The starting design is a 63-residue minibinder that lays two helices and an N-terminal loop against its target, an ASCH domain-containing protein from Pseudomonadota.

Starting design: NQEKIADLSPEERKASRENLRNIILNILGQLIEKIKKGELSSEQIIENIKILIQLIKQLKKEQ

Target: MIHRLKILPEYFEAVKQKVKRAEFRKNDRDFKVGDLLLLEEYDKTNNQYTGRFILVRITHVTDLADWAAGYVMLSIDNLSSGKALRVTKSNER

Backbone model:
């Protein structure tokens, strides 16, 4: 299963550099070990995707019921990243 | 920051689908370049193809 998640730029960079190796998320999708997360960088100020992404695999799910009911900590392993291609015309930047 | 597709406006859904389509194209391009360079085993190629198929299925589901 692949889950698409928005991620803010500061957290995106930390995950890309492997400084942040976990995601805290509401378990609204029944996340399981072996599932993939497509982390899509989202600029909340401008309400738009930047086009950057990181694909990660869930390696472990920690139930946070004792501290934050309905939330999980997802341990992640980076698989791929990049910036989404755009179709450009001659008069675009 | 964990918006579901069902909660999005028509404009937001269009932007979300366009972003996913562009991501699929980027990953495909990366796969092609790695194949040309001989950087992947057959198993790694198959894994990437399976990922692309899953992403394409997700794109169709969101139309």

Helix 1 crosses the target's strands at R4, L38, E40, Y49 and F53. Helix 2 meets target I2, R4, L36 and L55, while the loop reaches target L5, K6, R25 and D28. The structures and binding effects described here, however plausible, are computed predictions rather than measurements.

Each step mutates the working design, the best binder so far. Mutations always refer to binder residues.

## Step 1: L20→D and I51→Y

Q: Binder L20 rests against target R4, and binder I51 against target L36 and L55. Do L20→D and I51→Y leave the target bound more firmly?

A: No, less firmly, the prediction says. The aspartate forms a salt bridge with target R4, the tyrosine adds target L79, and the binder shifts. The new contacts may not repay the lost leucine packing, though either mutation could be responsible.

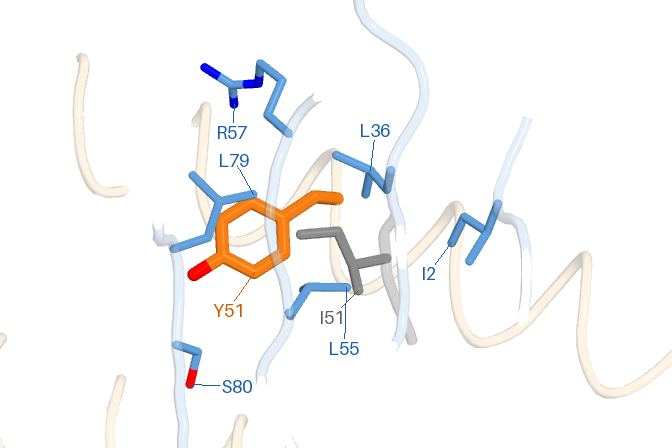
I51→Y, with the old side chain gray, the new one orange, and target residues including L36, L55 and L79 blue. Only one of the repeated predictions is pictured each time, with dashes for its possible hydrogen bonds; the text counts only contacts that most of the models share.

## Step 2: E3→L

Q: In the binder's loop, E3 forms a salt bridge with target K6. Which way does affinity move with E3→L?

A: Sharply downward, as modelled. Leucine finds no lasting partner, and contacts with target D28 and S81 disappear. A negative charge probably helps hold the loop near this basic patch.

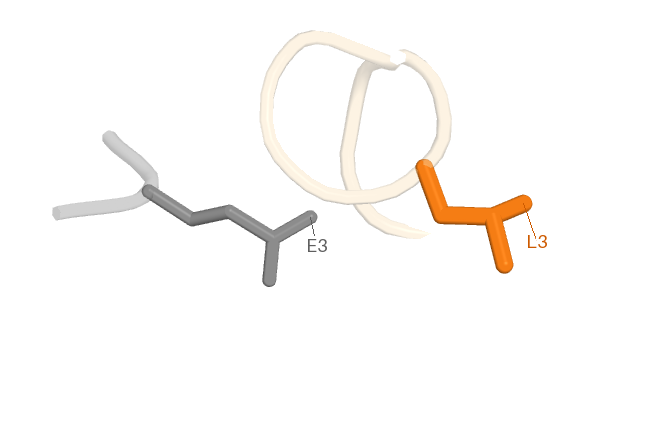
E3→L, with the old binder overlaid on the new pose and no target residue close enough to draw.

## Step 3: L20→I and I23→T

Q: On helix 1, L20 touches target R4, and binder I23 nestles against target L38, E40 and F53. What's the verdict on L20→I with I23→T?

A: Unfavourable, with far weaker predicted binding and no reliable placement of the binder. A polar threonine may suit this largely hydrophobic patch poorly, and isoleucine's branching could also disturb the fit.

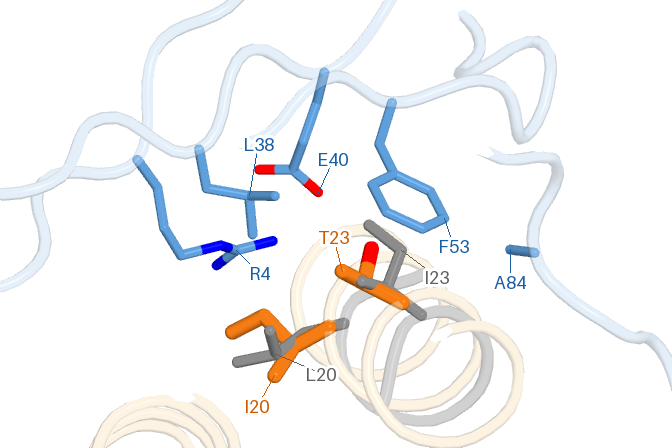
L20→I and I23→T, overlaid on the earlier pose beside target R4, L38, E40 and F53.

## Step 4: N22→F and I23→V

Q: Binder N22 lies against target A84 and L85, hydrogen-bonding to the latter's backbone, while binder I23 covers target L38, E40 and F53. How does N22→F with I23→V stack up against the working design?

A: Far behind it in predicted binding, with no trustworthy pose. Phenylalanine cannot make asparagine's hydrogen bond and may crowd the target's loop, but this pair alone cannot assign blame.

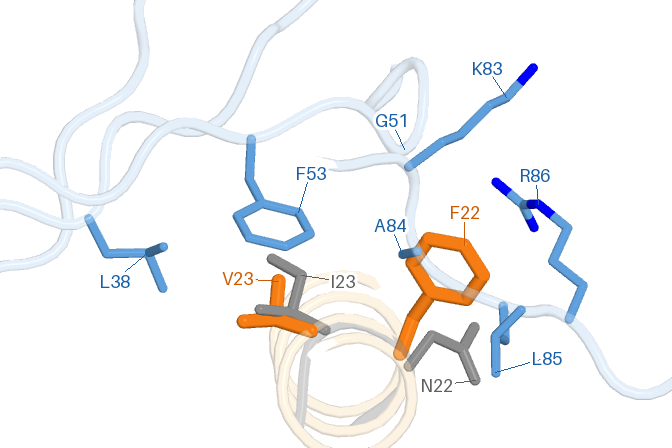
N22→F and I23→V, overlaid on the earlier pose near target L38, F53, A84 and L85.

## Step 5: S16→V and L55→W

Q: Binder S16 hydrogen-bonds to target R4 through both backbone and side chain, and binder L55 touches target I2. Is S16→V with L55→W an improvement or a regression?

A: A large predicted regression, leaving the binder's position uncertain. Losing the hydroxyl, adding a bulky ring, or both could explain it.

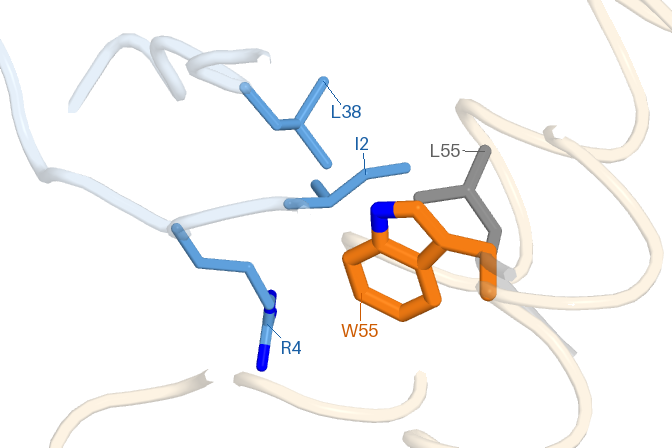
L55→W, overlaid on the earlier pose near target I2, R4 and L38.

## Step 6: N1→H and Q2→D

Q: Binder N1 grazes target K6 and R25, and binder Q2 leans on target L5 and R25. Do N1→H and Q2→D give a firmer hold?

A: Yes, a firmer one is predicted, and this becomes the working design. Histidine has no steady partner, and aspartate only brushes target R29. Binder E47 gains a salt bridge to target R57, while binder E3 loses its bridge to target K6. The contacts offer no clear explanation, though extra negative charge may suit the loop's basic surroundings.

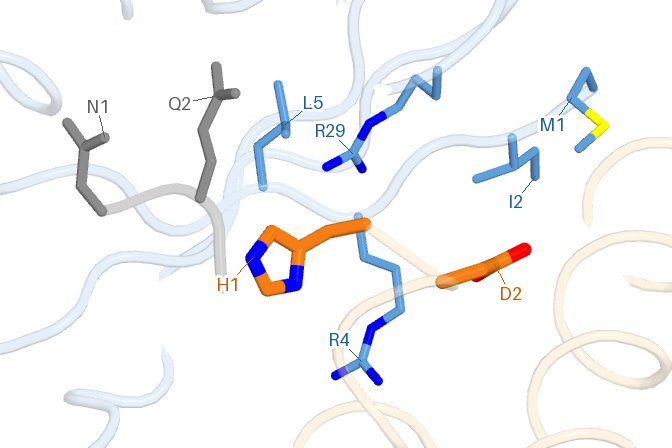
N1→H and Q2→D near target R4, L5 and R29, with the old binder overlaid on the new pose.

## Step 7: A15→S and I51→V

Q: Binder A15 skims target Y49, and binder I51 sits on target L36 and L55. Where does affinity go with A15→S and I51→V?

A: Essentially nowhere in the prediction, so neither is kept. Serine still skims target Y49, and the smaller valine retains only target L36. The contact with target L55 seems dispensable.

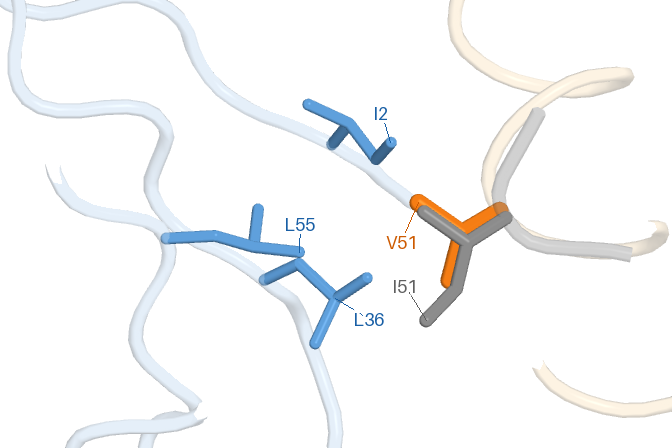
I51→V beside target I2, L36 and L55.

## Step 8: N26→F and E62→Y

Q: Binder N26 touches target F53 and hydrogen-bonds to the backbone of target K83. Binder E62 lies against target R4 in a salt bridge. What's the verdict on N26→F with E62→Y?

A: Unfavourable: computed binding is much weaker, and no dependable pose emerges. The rings can reproduce neither that hydrogen bond nor the charge pair, and either loss may matter.

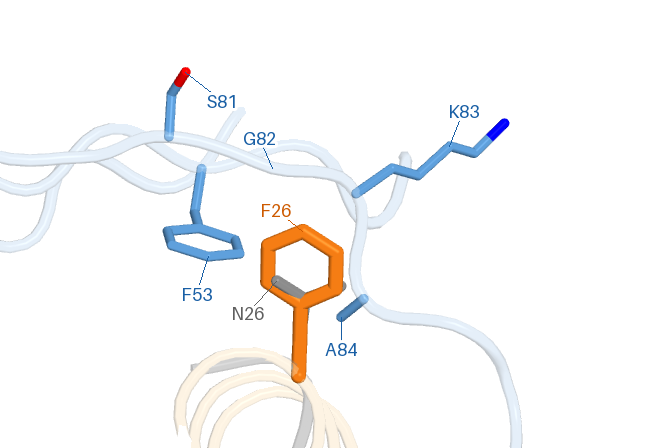
N26→F, overlaid on the earlier pose near target F53, K83 and A84.

## Step 9: E62→W

Q: Near the end of helix 2, E62 pairs with target R4. How does E62→W compare with the working design?

A: It falls behind in predicted binding. Tryptophan still lies against target R4 but offers no opposite charge, suggesting that packing alone cannot replace the salt bridge.

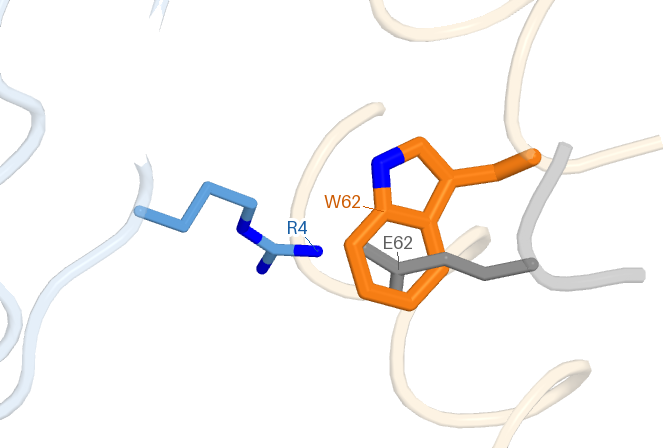
E62→W beside target R4.

## Step 10: Q54→E

Q: On helix 2, Q54 rests against target I2. Is Q54→E an improvement or a regression?

A: A large regression in modelled binding. The binder adopts a different pose, where glutamate bridges to target R4 and touches target L85 but sits near the like charge of target E40. Charge may be unwelcome beside hydrophobic target I2, and a new salt bridge need not mean a better interface.

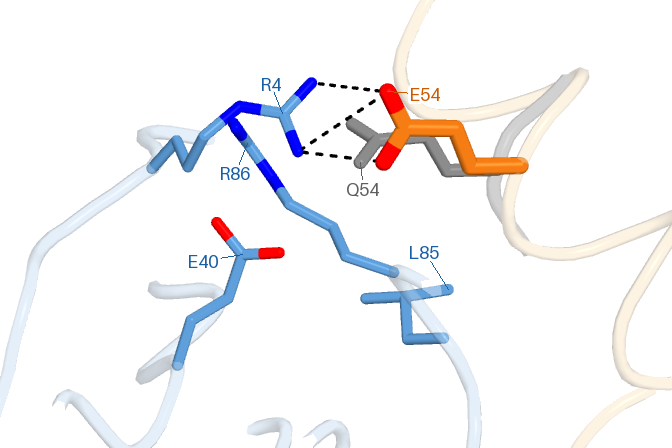
Q54→E near target R4, E40 and L85, with the old binder overlaid on the new pose.

## Step 11: E3→R

Q: Binder E3 now only grazes target R29. Does E3→R leave the target held more firmly?

A: No, far less firmly, by prediction. Arginine finds no stable contact, and the binder shifts, losing packing against target L85 and L36. Since leucine also fares badly here, glutamate probably contributes longer-range attraction to the basic patch.

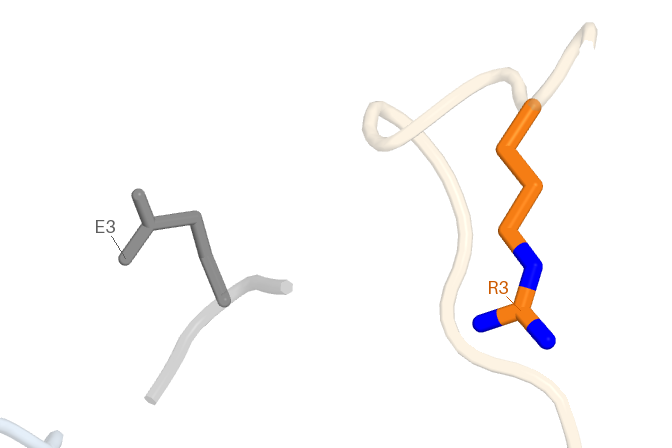
E3→R, with the old binder overlaid on the new pose and no target residue within drawing range.

## Step 12: I23→V

Q: Binder I23 contacts target L38, E40 and F53. Which direction does affinity move with I23→V alone?

A: Predicted affinity stays about put, and isoleucine is retained. Valine gives up target E40 but keeps target L38 and F53, apparently the contacts that count. This points to N22→F, or the combination, as the likely trouble in step 4.

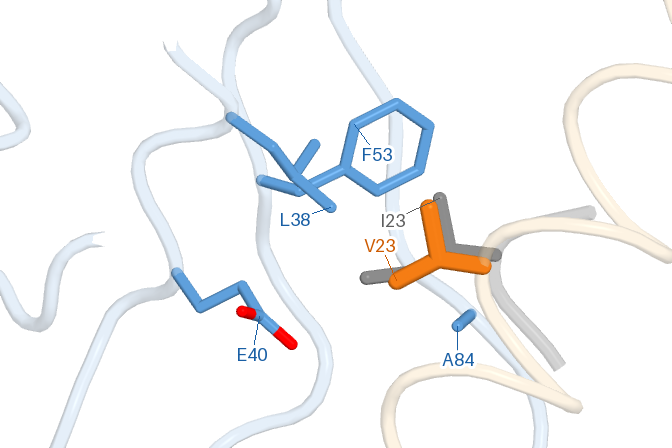
I23→V beside target L38, E40 and F53.

## Step 13: H1→N and N48→D

Q: Neither H1 in the binder's loop nor N48 on helix 2 touches the target steadily. What's the verdict on H1→N with N48→D?

A: Favourable: predicted binding improves, and both enter the working design. The restored asparagine brushes target K6 and K44, the aspartate has no regular partner, and binder N26 regains target A84. These small changes do not clearly explain the gain.

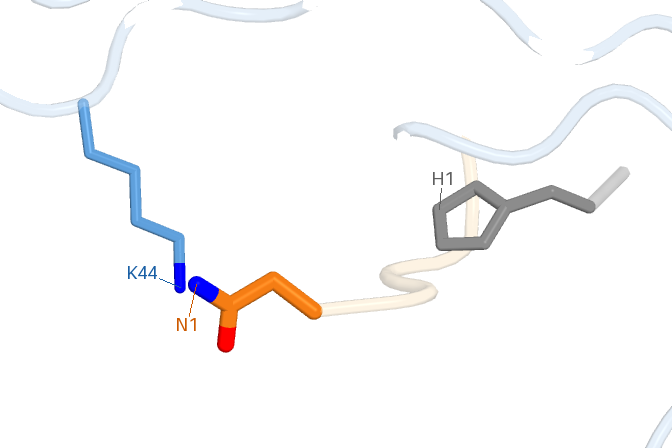
H1→N near target K44, with the old binder overlaid on the new pose.

## Step 14: L20→S

Q: Binder L20 lies along target R4. How does L20→S stack up against the working design?

A: Far behind it, as computed. Serine hydrogen-bonds to target R4, but the pose shifts and binder N19 loses target E40 and Y49, despite new contacts elsewhere. As with aspartate in step 1, a small polar group seems a poor substitute for leucine against arginine's hydrocarbon stem.

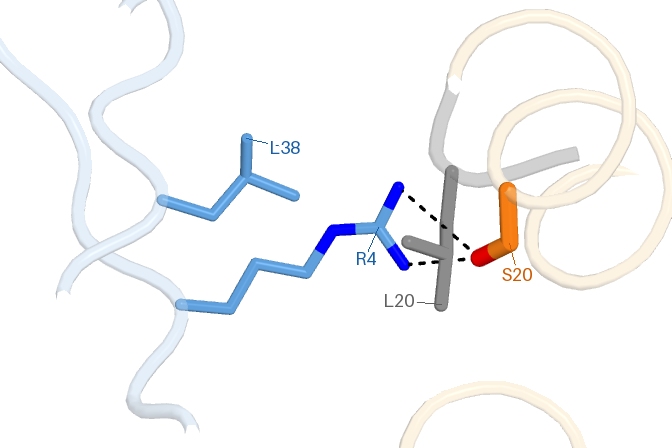
L20→S beside target R4 and L38.

## Step 15: S16→M and E62→Q

Q: Binder S16 and E62 hold target R4 through hydrogen bonds and a salt bridge, respectively. Is S16→M with E62→Q an improvement or a regression?

A: A predicted regression. Methionine keeps the backbone hydrogen bond and lies against target R4 and Y49, while glutamine scarcely reaches target R4. Lost charge pairing would fit step 9, but the missing hydroxyl may contribute too.

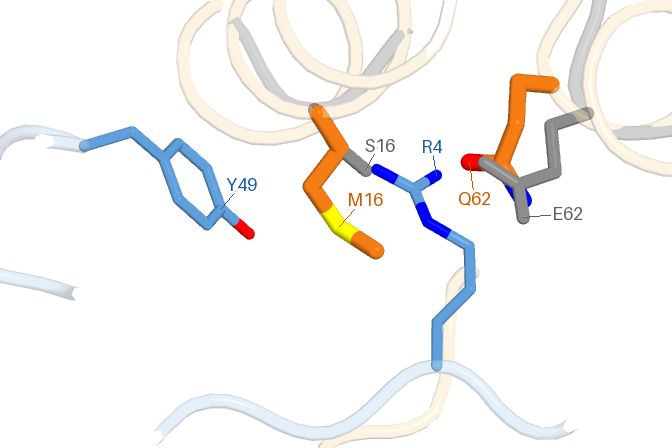
S16→M and E62→Q beside target R4 and Y49.

## Step 16: D2→N and K14→E

Q: Binder D2 now touches target L5, forms a salt bridge with target R25 and makes a backbone hydrogen bond to target R29. Binder K14 has no steady contact. Do D2→N and K14→E tighten the hold?

A: No, it is predicted to be about as firm, and neither is kept. Asparagine hydrogen-bonds to target R25 and the backbone of target K26, and the bond to target R29 remains. These bonds, or the new glutamate's charge, may offset the lost bridge.

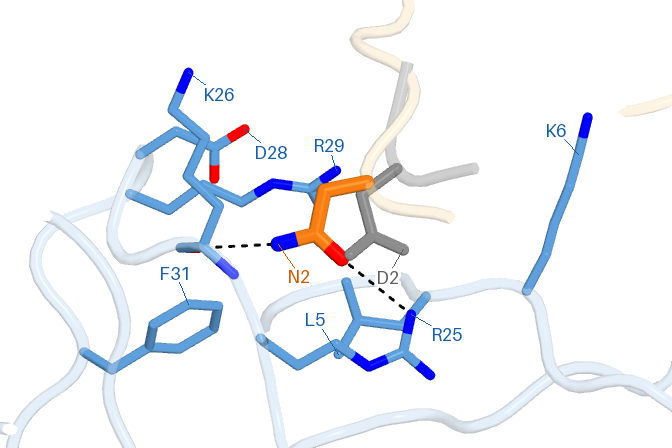
D2→N among target L5, R25, K26 and R29.

## Step 17: N19→R

Q: On helix 1, N19 hydrogen-bonds to target E40 and touches target Y49. Which way does affinity move with N19→R?

A: Upward in the prediction, and the mutation is kept. Arginine forms a salt bridge with target E40 and retains target Y49. The binder's loop gains hydrogen bonds to the target backbone at K6 and D28, while binder I51 loses its packing. The new charge pair probably outweighs repulsion from nearby target R4.

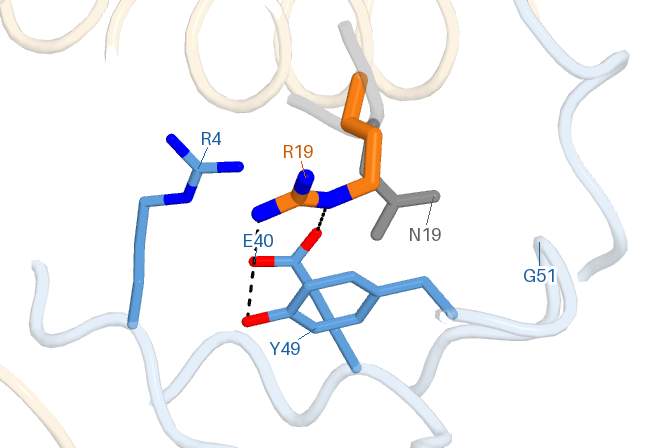
N19→R beside target R4, E40 and Y49.

## What the predictions favour

The best design overall comes from step 17. It differs from the start by Q2→D, N19→R and N48→D, and is predicted to bind far better.

Final design: NDEKIADLSPEERKASRERLRNIILNILGQLIEKIKKGELSSEQIIEDIKILIQLIKQLKKEQ

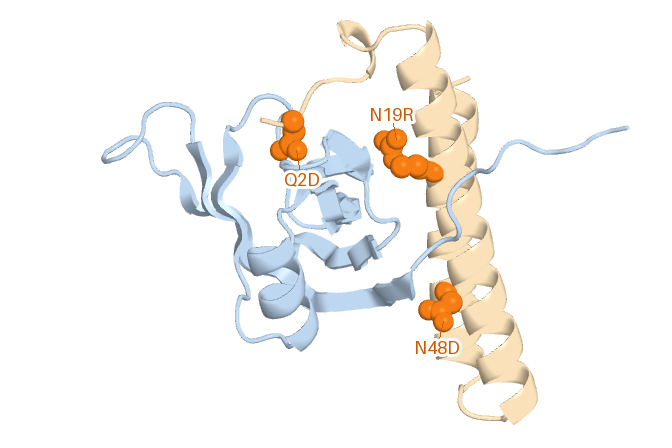
The final complex, with the target pale blue, the binder pale orange, and side chains that differ from the start as orange spheres.

The predictions favour surrounding target R4 with leucine at binder position 20 and glutamate at 62, probably helped by serine at 16. Arginine at binder position 19 suits target E40 and Y49, and either isoleucine or valine at 23 covers target L38 and F53. They also favour an acidic binder loop, especially glutamate at 3, and neutral glutamine at 54 beside target I2.

They argue against a small polar residue at binder position 20, removing the charge at 3 or 62, and adding an acid at 54. Large aromatics at binder positions 22, 26 and 55 also look risky, although each appears only alongside another mutation.